User: How can a binder cover a site that combines a strand's exposed backbone, aromatic rings and charged side chains? The target is aspartate/glutamate leucyltransferase from unclassified Gammaproteobacteria, and the design is a 64-residue minibinder.

Target: MTSDTRSSAIPNSLAFYASEPHQCNYLPDKQALTVFADPNVPMTTAIYSRIIEYGFRRSGEYVYIPKCPDCNSCISIRIPVQEFLPSRNQRRVIKKNSDLTVRRHPASFADEHYQLYQTYLRSRHSGGGMDNPTAKDYLKFLSSSWSATVFYEIRLGDQLIGVTVVDQLHTGLSAVYTFFDPSQEKRSPGSFAILWLIEESRRLDLNWLYLGYYIPNCQKMNYKDHYRPLEAFINGQWRKYSKNQAISP

Starting binder: EPVYELTWLSEDEVEAQVGDVSVTADIDHKAFIKFFNAALAIALFNPDKAREVMKKAMEEYERN

In silico complex, binder last:
Amino acid sequence: MTSDTRSSAIPNSLAFYASEPHQCNYLPDKQALTVFADPNVPMTTAIYSRIIEYGFRRSGEYVYIPKCPDCNSCISIRIPVQEFLPSRNQRRVIKKNSDLTVRRHPASFADEHYQLYQTYLRSRHSGGGMDNPTAKDYLKFLSSSWSATVFYEIRLGDQLIGVTVVDQLHTGLSAVYTFFDPSQEKRSPGSFAILWLIEESRRLDLNWLYLGYYIPNCQKMNYKDHYRPLEAFINGQWRKYSKNQAISP
Amino acid sequence: EPVYELTWLSEDEVEAQVGDVSVTADIDHKAFIKFFNAALAIALFNPDKAREVMKKAMEEYERN
């Protein structure tokens, strides 16, 4: 026997499971169902970098894809960063924020980040009765034991304006979550973060910036439609959409 | 019980299993990615039809 007879507890396979059907969080009167990779099998950045091509996403430790019975509206999108050219409005956002710097930070706890996250959530959910997440829940949602996650700090001098949470993949960057100082909304910090990540992906000689799910007819997702060209994962294929082409399943 | 399973035969090659049907493919091949999504969706709601989809997927995969 060789070292290849090492513990059989390290399986060479990955199973996928379905959630219970439940009400869709985005479209009323629709059922939702999620397929997820077995959370007990050690995921790696190498495997995730390959299956993100299948439309999967990460949330905490979980790798999942929506497979709703009567709906195909959760559309994974990505930007081909080497082909991207900013619009006039996007160039204005870049120029308006030329006084900001962006710094890498490990995906670890920083009280300043957590305080900003809590402030951001309260501003987004003030009428909704939201729980105040613990520091543990905060990190659990944004990072994982296996992902190559980075927190990019967006700063005006020493002042923290925002944080964009990113997974580093073999072929691209994946934007996980962005939170920012609500008083700075006029800077368009969400748009700036995406535009900065596009340029960072180019600097790293990567192919893609993955932006998660776009939902047609959902105004909260309108901003994702503005970065062109983009690719959308429809019917098992990444399809390119140029400026003024509607994303349609 | 799982709705789909991938077993690595090598760095790039997987055996994909849906119900009692399995196929071998390159995990990065565009035709396989396309039919993985179709097979997964169908296996959730109509396992017998998923068998037919997997057969057609392999025909397109081998053509490309």
């Amino acid at each position: 026997m060789t070292s290849d007879t090492r513990s059989s507890a390290i399986p060479n396979s990955l199973a996928f499971y379905a959630s219970e059907p439940h009400q869709c969080n985005y479209l009323p009167d629709k059922q939702a169902l999620t397929v997820f990779a077995d959370p007990n099998v050690p995921m790696t950045t190498a495997i995730y970098s390959r299956i993100i091509e299948y439309g999967f996403r990460r949330s905490g430790e979980y790798v999942y894809i929506p497979k709703c019975p009567d709906c195909n509206s959760c559309i994974s999108i990505r930007i081909p960063v080497q082909e991207f050219l900013p619009s006039r409005n996007q160039r204005r956002v870049i120029k308006k924020n030329s006084d900001l710097t962006v710094r890498r930070h490990p995906a670890s706890f920083a009280d300043e980040h957590y305080q900003l996250y809590q402030t951001y959530l309260r501003s987004r959910h003030s009428g909704g009765g939201m729980d105040n997440p613990t520091a543990k829940d905060y990190l659990k949602f944004l990072s994982s034991s296996w992902s190559a996650t980075v927190f990019y700090e967006i700063r005006l001098g020493d002042q923290l304006i925002g944080v964009t949470v990113v997974d580093q993949l073999h072929t691209g960057l994946s934007a996980v979550y962005t939170f920012f100082d609500p008083s700075q909304e006029k800077r368009s910090p969400g748009s700036f973060a995406i535009l900065w990540l596009i340029e960072e992906s180019r600097r790293l000689d990567l192919n893609w910036l993955y932006l998660g799910y776009y939902i047609p007819n959902c105004q909260k997702m309108n901003y994702k439609d503005h970065y062109r060209p983009l690719e959308a994962f429809i019917n098992g294929q990444w399809r390119k959409y140029s400026k003024n082409q509607a994303i349609s399943p | 019980e799982p709705v789909y399973e991938l077993t690595w035969l090598s760095e790039d090659e997987v055996e994909a299993q849906v119900g009692d049907v399995s196929v071998t493919a390159d995990i990065d091949h565009k035709a396989f990615i396309k039919f993985f999504n179709a097979a997964l969706a169908i296996a959730l709601f109509n396992p017998d039809k998923a068998r037919e989809v997997m057969k057609k997927a392999m025909e397109e995969y081998e053509r490309n």

Model: It has to supply hydrogen-bond partners and bury nonpolar surface without stranding charges. The starting design approaches this with its first strand, first helix and loops. Every structure and binding effect here is computed, a model's judgment of the interface rather than a measurement.

User: Is a candidate with phenylalanine in place of Tyr4 and glutamine in place of Phe32 a stronger or weaker binder?

Model: Neither; it is predicted to be about on par with the start, which stays. Position 4 still pairs with target Phe16 through its backbone, which needs no hydroxyl. Helix position 32 mostly loses target Tyr54, apparently at little cost.

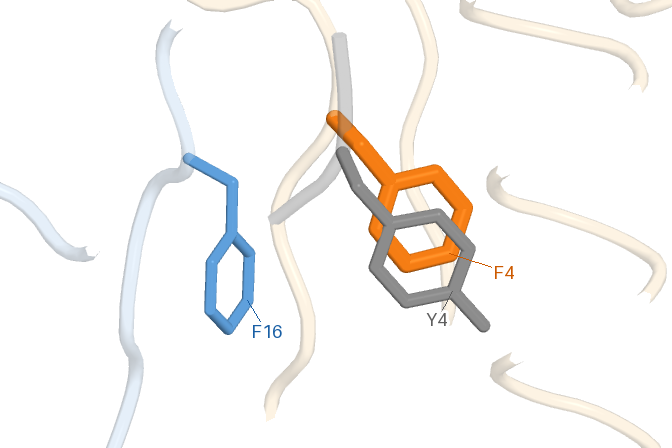
Phenylalanine in place of Tyr4 beside target Phe16, with the old side chain gray, the new orange and the target blue. Dashes in these pictures mark polar contacts in a single prediction; the text follows the consensus of the predictions, so the two can differ.

User: Is asparagine in place of Asp12, with lysine in place of Phe36, worth pursuing?

Model: No, predicted binding is far worse, and no reliable complex emerges. Loop residue Asp12 ordinarily pairs with target Arg50, while helix residue Phe36 rests against target Tyr54 and Phe56. Burying a charge among those rings is plausibly costly.

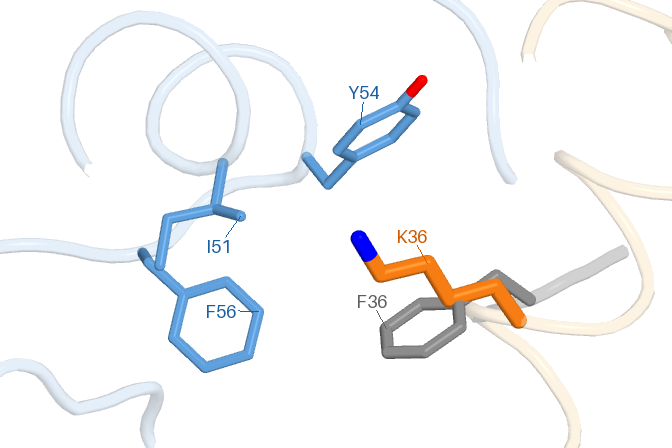
Lysine in place of Phe36, with target Ile51, Tyr54 and Phe56.

User: Which way does binding move with tyrosine in place of Ile33 and leucine in place of Phe36?

Model: Sharply downward in the prediction, leaving the binder's placement uncertain. Both original helix residues touch target Tyr54, so enlarging one and shrinking the other may spoil their joint fit.

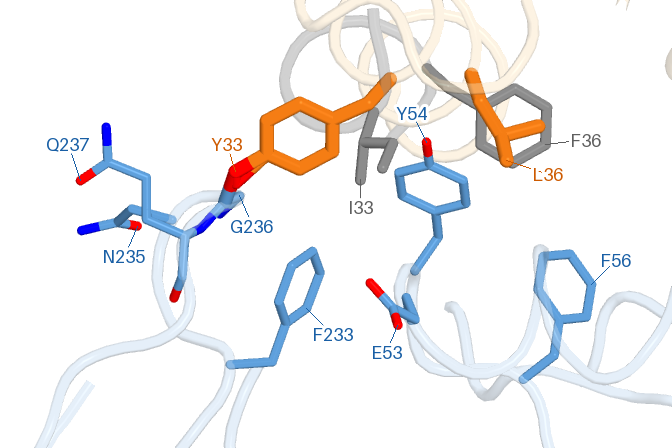
Tyrosine in place of Ile33 and leucine in place of Phe36, with target Tyr54, Phe56 and Phe233.

User: Are leucine in place of Tyr4 and arginine in place of Glu5 tolerated?

Model: Yes, and predicted affinity even improves, making this the best design so far. These strand positions keep their hydrogen bonds to target Phe16 and Ser13 but shed some packing, so the contacts don't explain the gain.

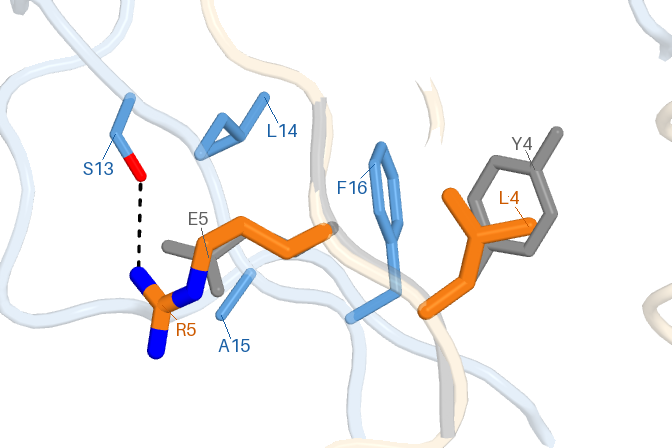
Leucine in place of Tyr4 and arginine in place of Glu5, along target Ser13 to Phe16.

User: Building on that, do asparagine in place of Phe32 and phenylalanine in place of Leu40 enhance binding?

Model: No, they greatly reduce predicted binding. Position 32 loses target Tyr54, while helix position 40 moves from target Val35 and Lys67 to Tyr54 and Phe56. The larger ring may shift the binder, whose Asp12 salt bridge also disappears.

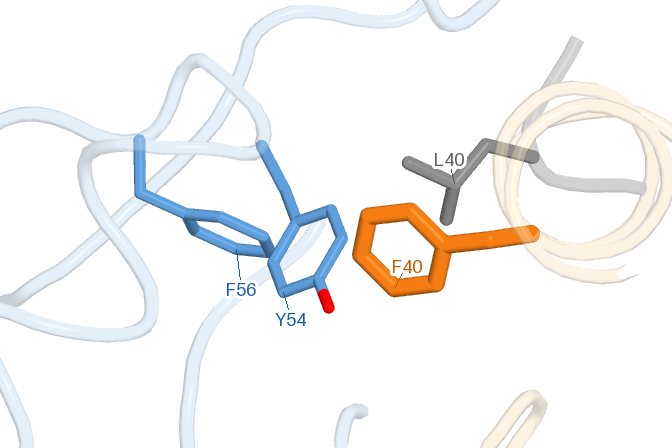
Phenylalanine in place of Leu40 near target Tyr54 and Phe56, with the old binder overlaid on the new pose.

User: Is binding stronger or weaker with threonine in place of Ile27 and lysine in place of Arg63?

Model: Weaker, as modelled. Loop position 27 keeps its backbone hydrogen bond but stops packing against target Arg50 and Tyr54, and both salt bridges to that arginine vanish. Position 63 makes no lasting contact, so threonine is the likelier cause.

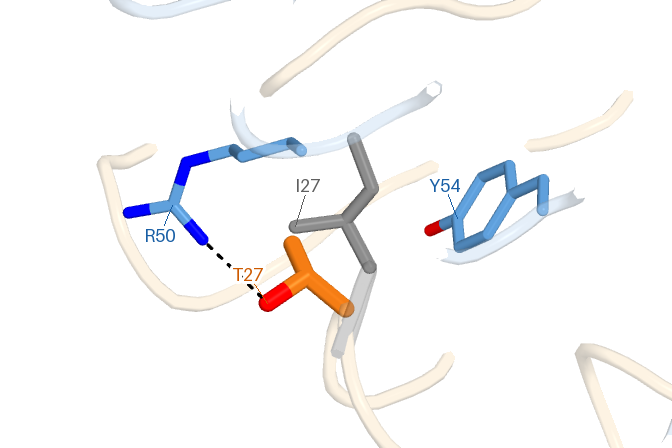
Threonine in place of Ile27, with target Arg50 and Tyr54.

User: Is a candidate with leucine in place of Pro2 and glycine in place of Val3 worth pursuing?

Model: No, it is expected to bind worse. Leu2 takes over Val3's backbone pairing with target Phe16, while Gly3 disengages. Flexible glycine probably weakens the start of the strand.

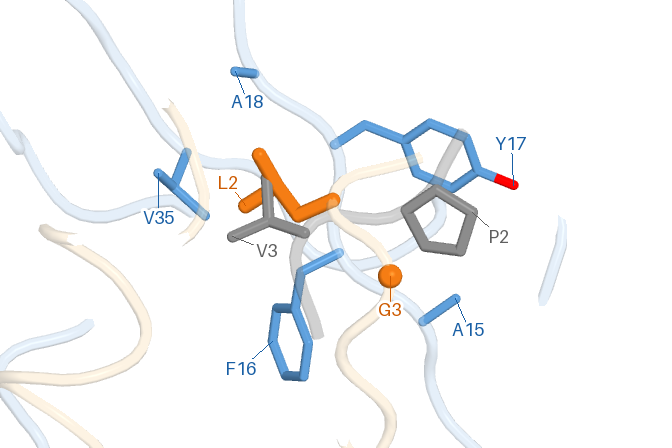
Leucine in place of Pro2 and glycine in place of Val3, with target Phe16, Tyr17 and Val35.

User: Where does binding go with valine in place of Trp8 and threonine in place of Asp12?

Model: Downward, by prediction. Strand position 8 keeps its backbone bond to target Asn12 and contact with target Ile47, but valine seems too small to reach target Leu14 too. Thr12 gives up the salt bridge to target Arg50.

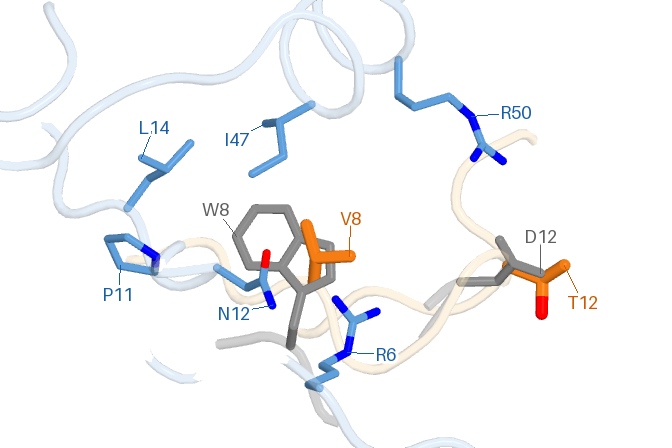
Valine in place of Trp8 and threonine in place of Asp12, with target Leu14, Ile47 and Arg50.

User: Is threonine in place of Ile27 tolerated alongside lysine in place of Phe45?

Model: No, predicted affinity drops. Thr27 again accompanies the loss of both salt bridges to target Arg50, suggesting isoleucine helps position that arginine. On the helix, Lys45 only grazes target Pro69, whereas phenylalanine covers it and target Leu33.

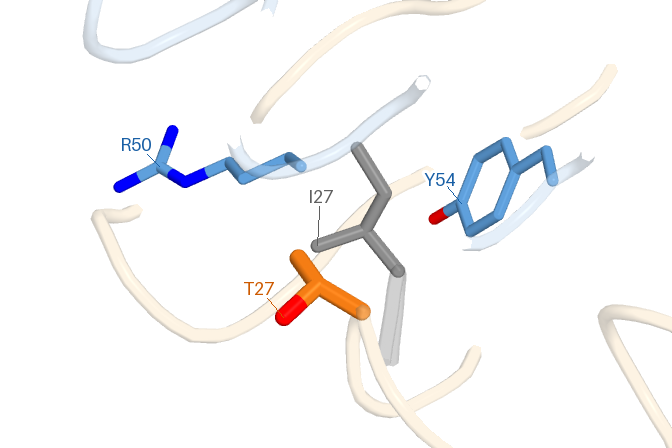
Threonine in place of Ile27, beside target Arg50 and Tyr54.

User: Do aspartate in place of Ala41 and glutamine in place of Asn46 enhance binding?

Model: Yes, computed binding improves, and this becomes the best design so far. Helix position 41, previously without a stable partner, forms a salt bridge with target Lys67. That charge pairing is the likelier contributor, since loop position 46 stays unengaged.

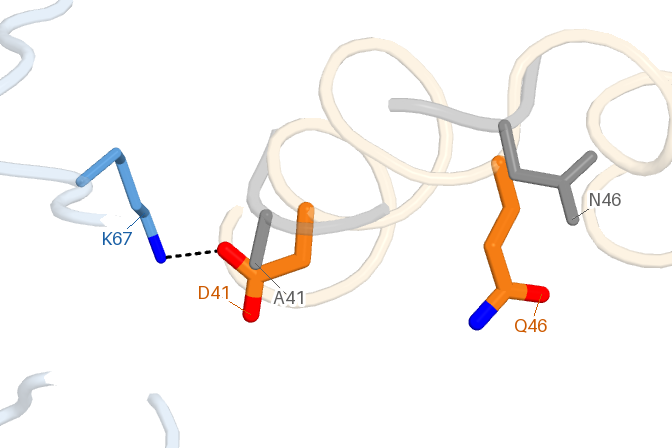
Aspartate in place of Ala41 and glutamine in place of Asn46, with target Lys67.

User: Is that design stronger or weaker with lysine in place of Asp28 and tyrosine in place of Phe36?

Model: Weaker, in the prediction. Loop position 28 loses its salt bridge to target Arg50, although binder Glu11 gains one. Tyr36 loses target Phe16, perhaps because its hydroxyl suits this nonpolar patch poorly.

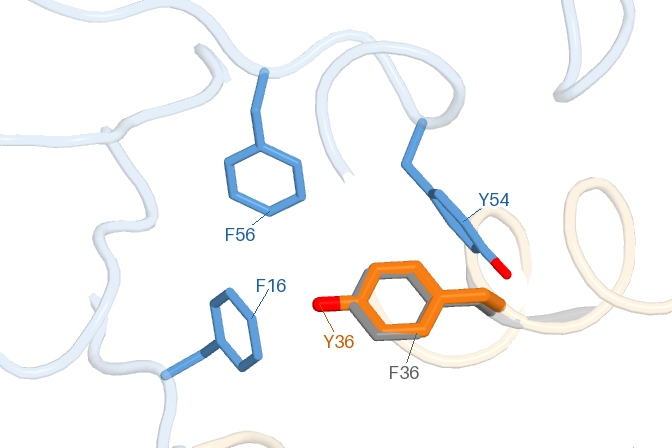
Tyrosine in place of Phe36, with target Phe16, Tyr54 and Phe56.

User: Are glycine in place of Leu6 and leucine in place of Ile33 worth pursuing?

Model: No, modelled binding is far worse, with no dependable arrangement to inspect. Leu6 normally bonds to target Ser13 and Leu14 through its backbone and leans on target Phe16. Glycine could loosen that pairing, while leucine at 33 may fit differently against target Tyr54 and Phe233.

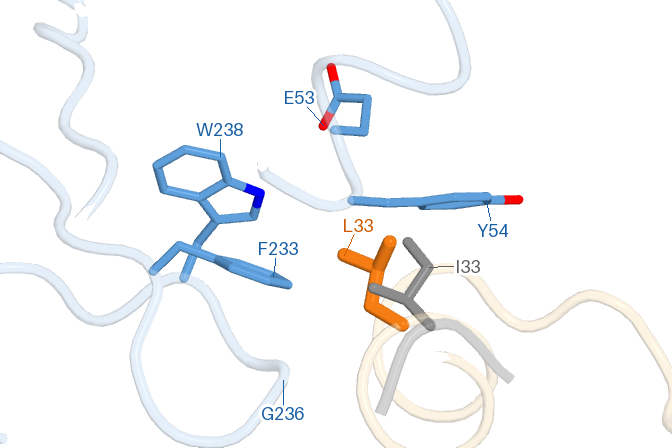
Leucine in place of Ile33, with target Glu53, Tyr54 and Phe233.

User: Which way does binding move with methionine in place of Glu11 and serine in place of Leu40?

Model: Steeply downward, as computed. Ser40 hydrogen-bonds to target Lys67 but gives up leucine's packing there and on target Val35, probably a poor trade. Loop position 11 also loses its backbone bond to target Arg50.

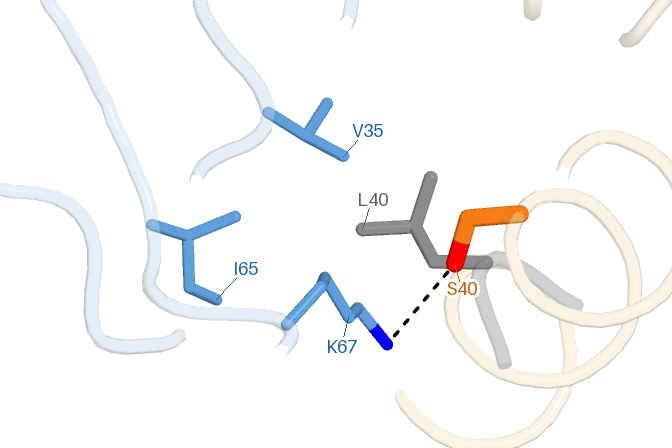
Serine in place of Leu40, with target Val35, Ile65 and Lys67.

User: Are leucine in place of Asp12 and isoleucine in place of Leu40 tolerated?

Model: Yes, with predicted affinity about unchanged, so neither is carried forward. Ile40 preserves the packing against target Val35 and Lys67. Leu12 hardly reaches target Arg50, suggesting that this salt bridge is dispensable while binder Asp28 keeps its own.

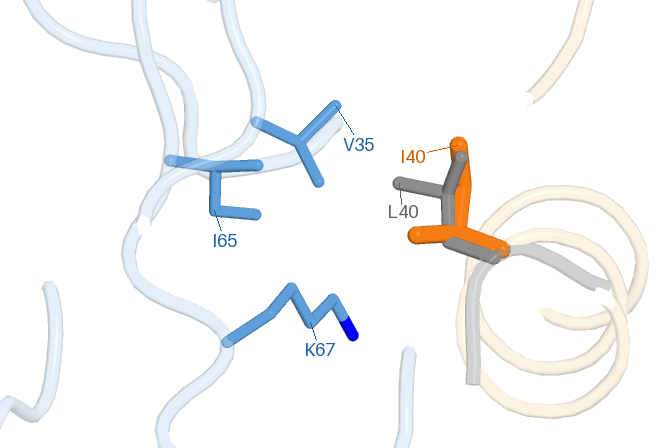
Isoleucine in place of Leu40, with target Val35, Ile65 and Lys67.

User: Do tyrosine in place of Leu6 and tyrosine in place of Lys34 enhance binding?

Model: No, they reduce predicted binding severely. Tyr6 adds contact with target Tyr54, and helix residue Tyr34 with target Asn235 and Gly236, while binder Phe36 loses target Phe16. Crowding is possible, but the contacts don't explain so large a drop.

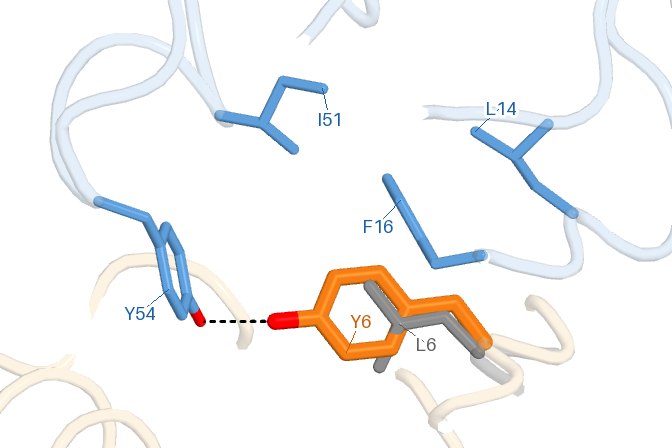
Tyrosine in place of Leu6, with target Leu14, Phe16 and Tyr54.

User: Is binding stronger or weaker with leucine in place of Asp28 and tyrosine in place of Phe36?

Model: Weaker, as modelled. Leu28 trades a salt bridge for packing against target Arg50 and Glu53, and Tyr36 retains only target Tyr54 among its aromatic partners. Both Tyr36 candidates also remove Asp28, so the effects can't be separated.

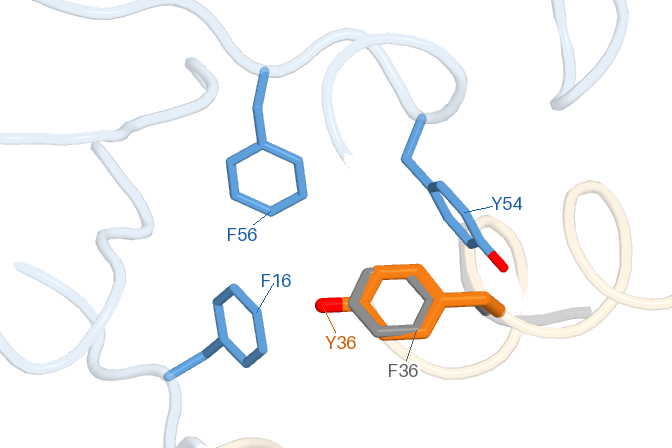
Tyrosine in place of Phe36, near target Phe16, Tyr54 and Phe56.

User: Is alanine in place of Ile33, with glycine in place of Val53, worth pursuing?

Model: Yes, it is predicted to bind better and becomes the best design so far. Ala33 still touches target Tyr54 and Phe233, while binder Lys34 and Asn37 gain hydrogen bonds to the backbones of target Gly236 and Tyr54. A smaller side chain may let the helix settle closer, though Gly53, on the second helix, could act indirectly.

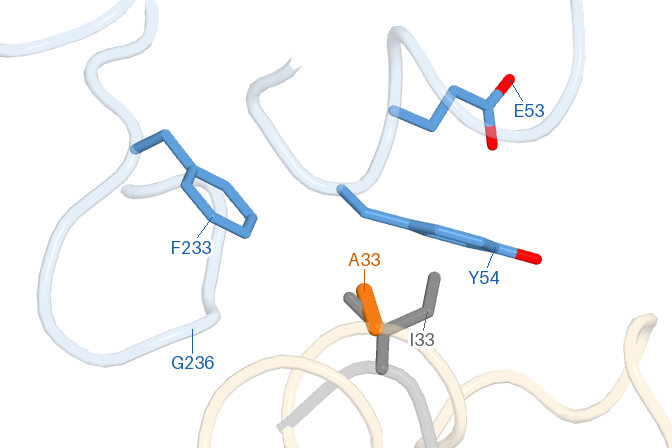
Alanine in place of Ile33, with target Tyr54, Phe233 and Gly236.

User: Which design is best overall, and what does this target want?

Model: That last candidate, with a confidently modelled interface and far better predicted binding than the start. It carries Leu4, Arg5, Ala33, Asp41, Gln46 and Gly53.

Final binder: EPVLRLTWLSEDEVEAQVGDVSVTADIDHKAFAKFFNAALDIALFQPDKAREGMKKAMEEYERN

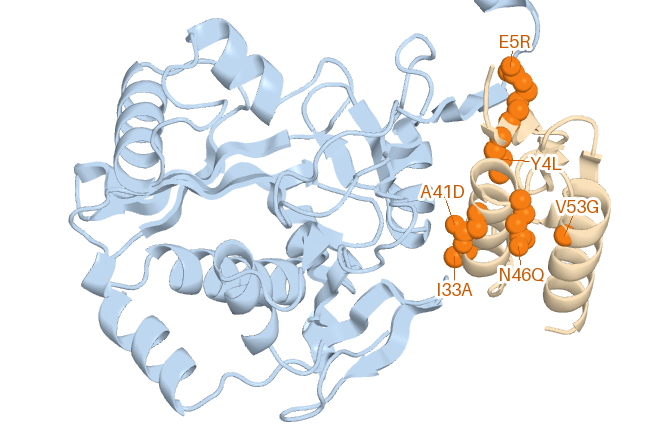
The final complex, with the target pale blue, the binder pale orange and mutated side chains as orange spheres.

The predictions favor a binder strand paired with target Asn12 to Phe16, carrying nonpolar Val3, Leu6 and Trp8. On the helix, they favor a small residue at 33, phenylalanine at 36 among the target's rings, leucine or isoleucine at 40, and an acid at 41 facing target Lys67, with Asn37 supplying hydrogen bonds. Near target Arg50, they favor nonpolar Ile27 beside acidic Asp28.

Because the mutations come in pairs, these individual preferences are inferences. With that caution, the predictions argue against glycine in the strand, threonine at 27, a charge or hydroxyl at 36, serine at 40, and bulky rings at 6, 33 or 40.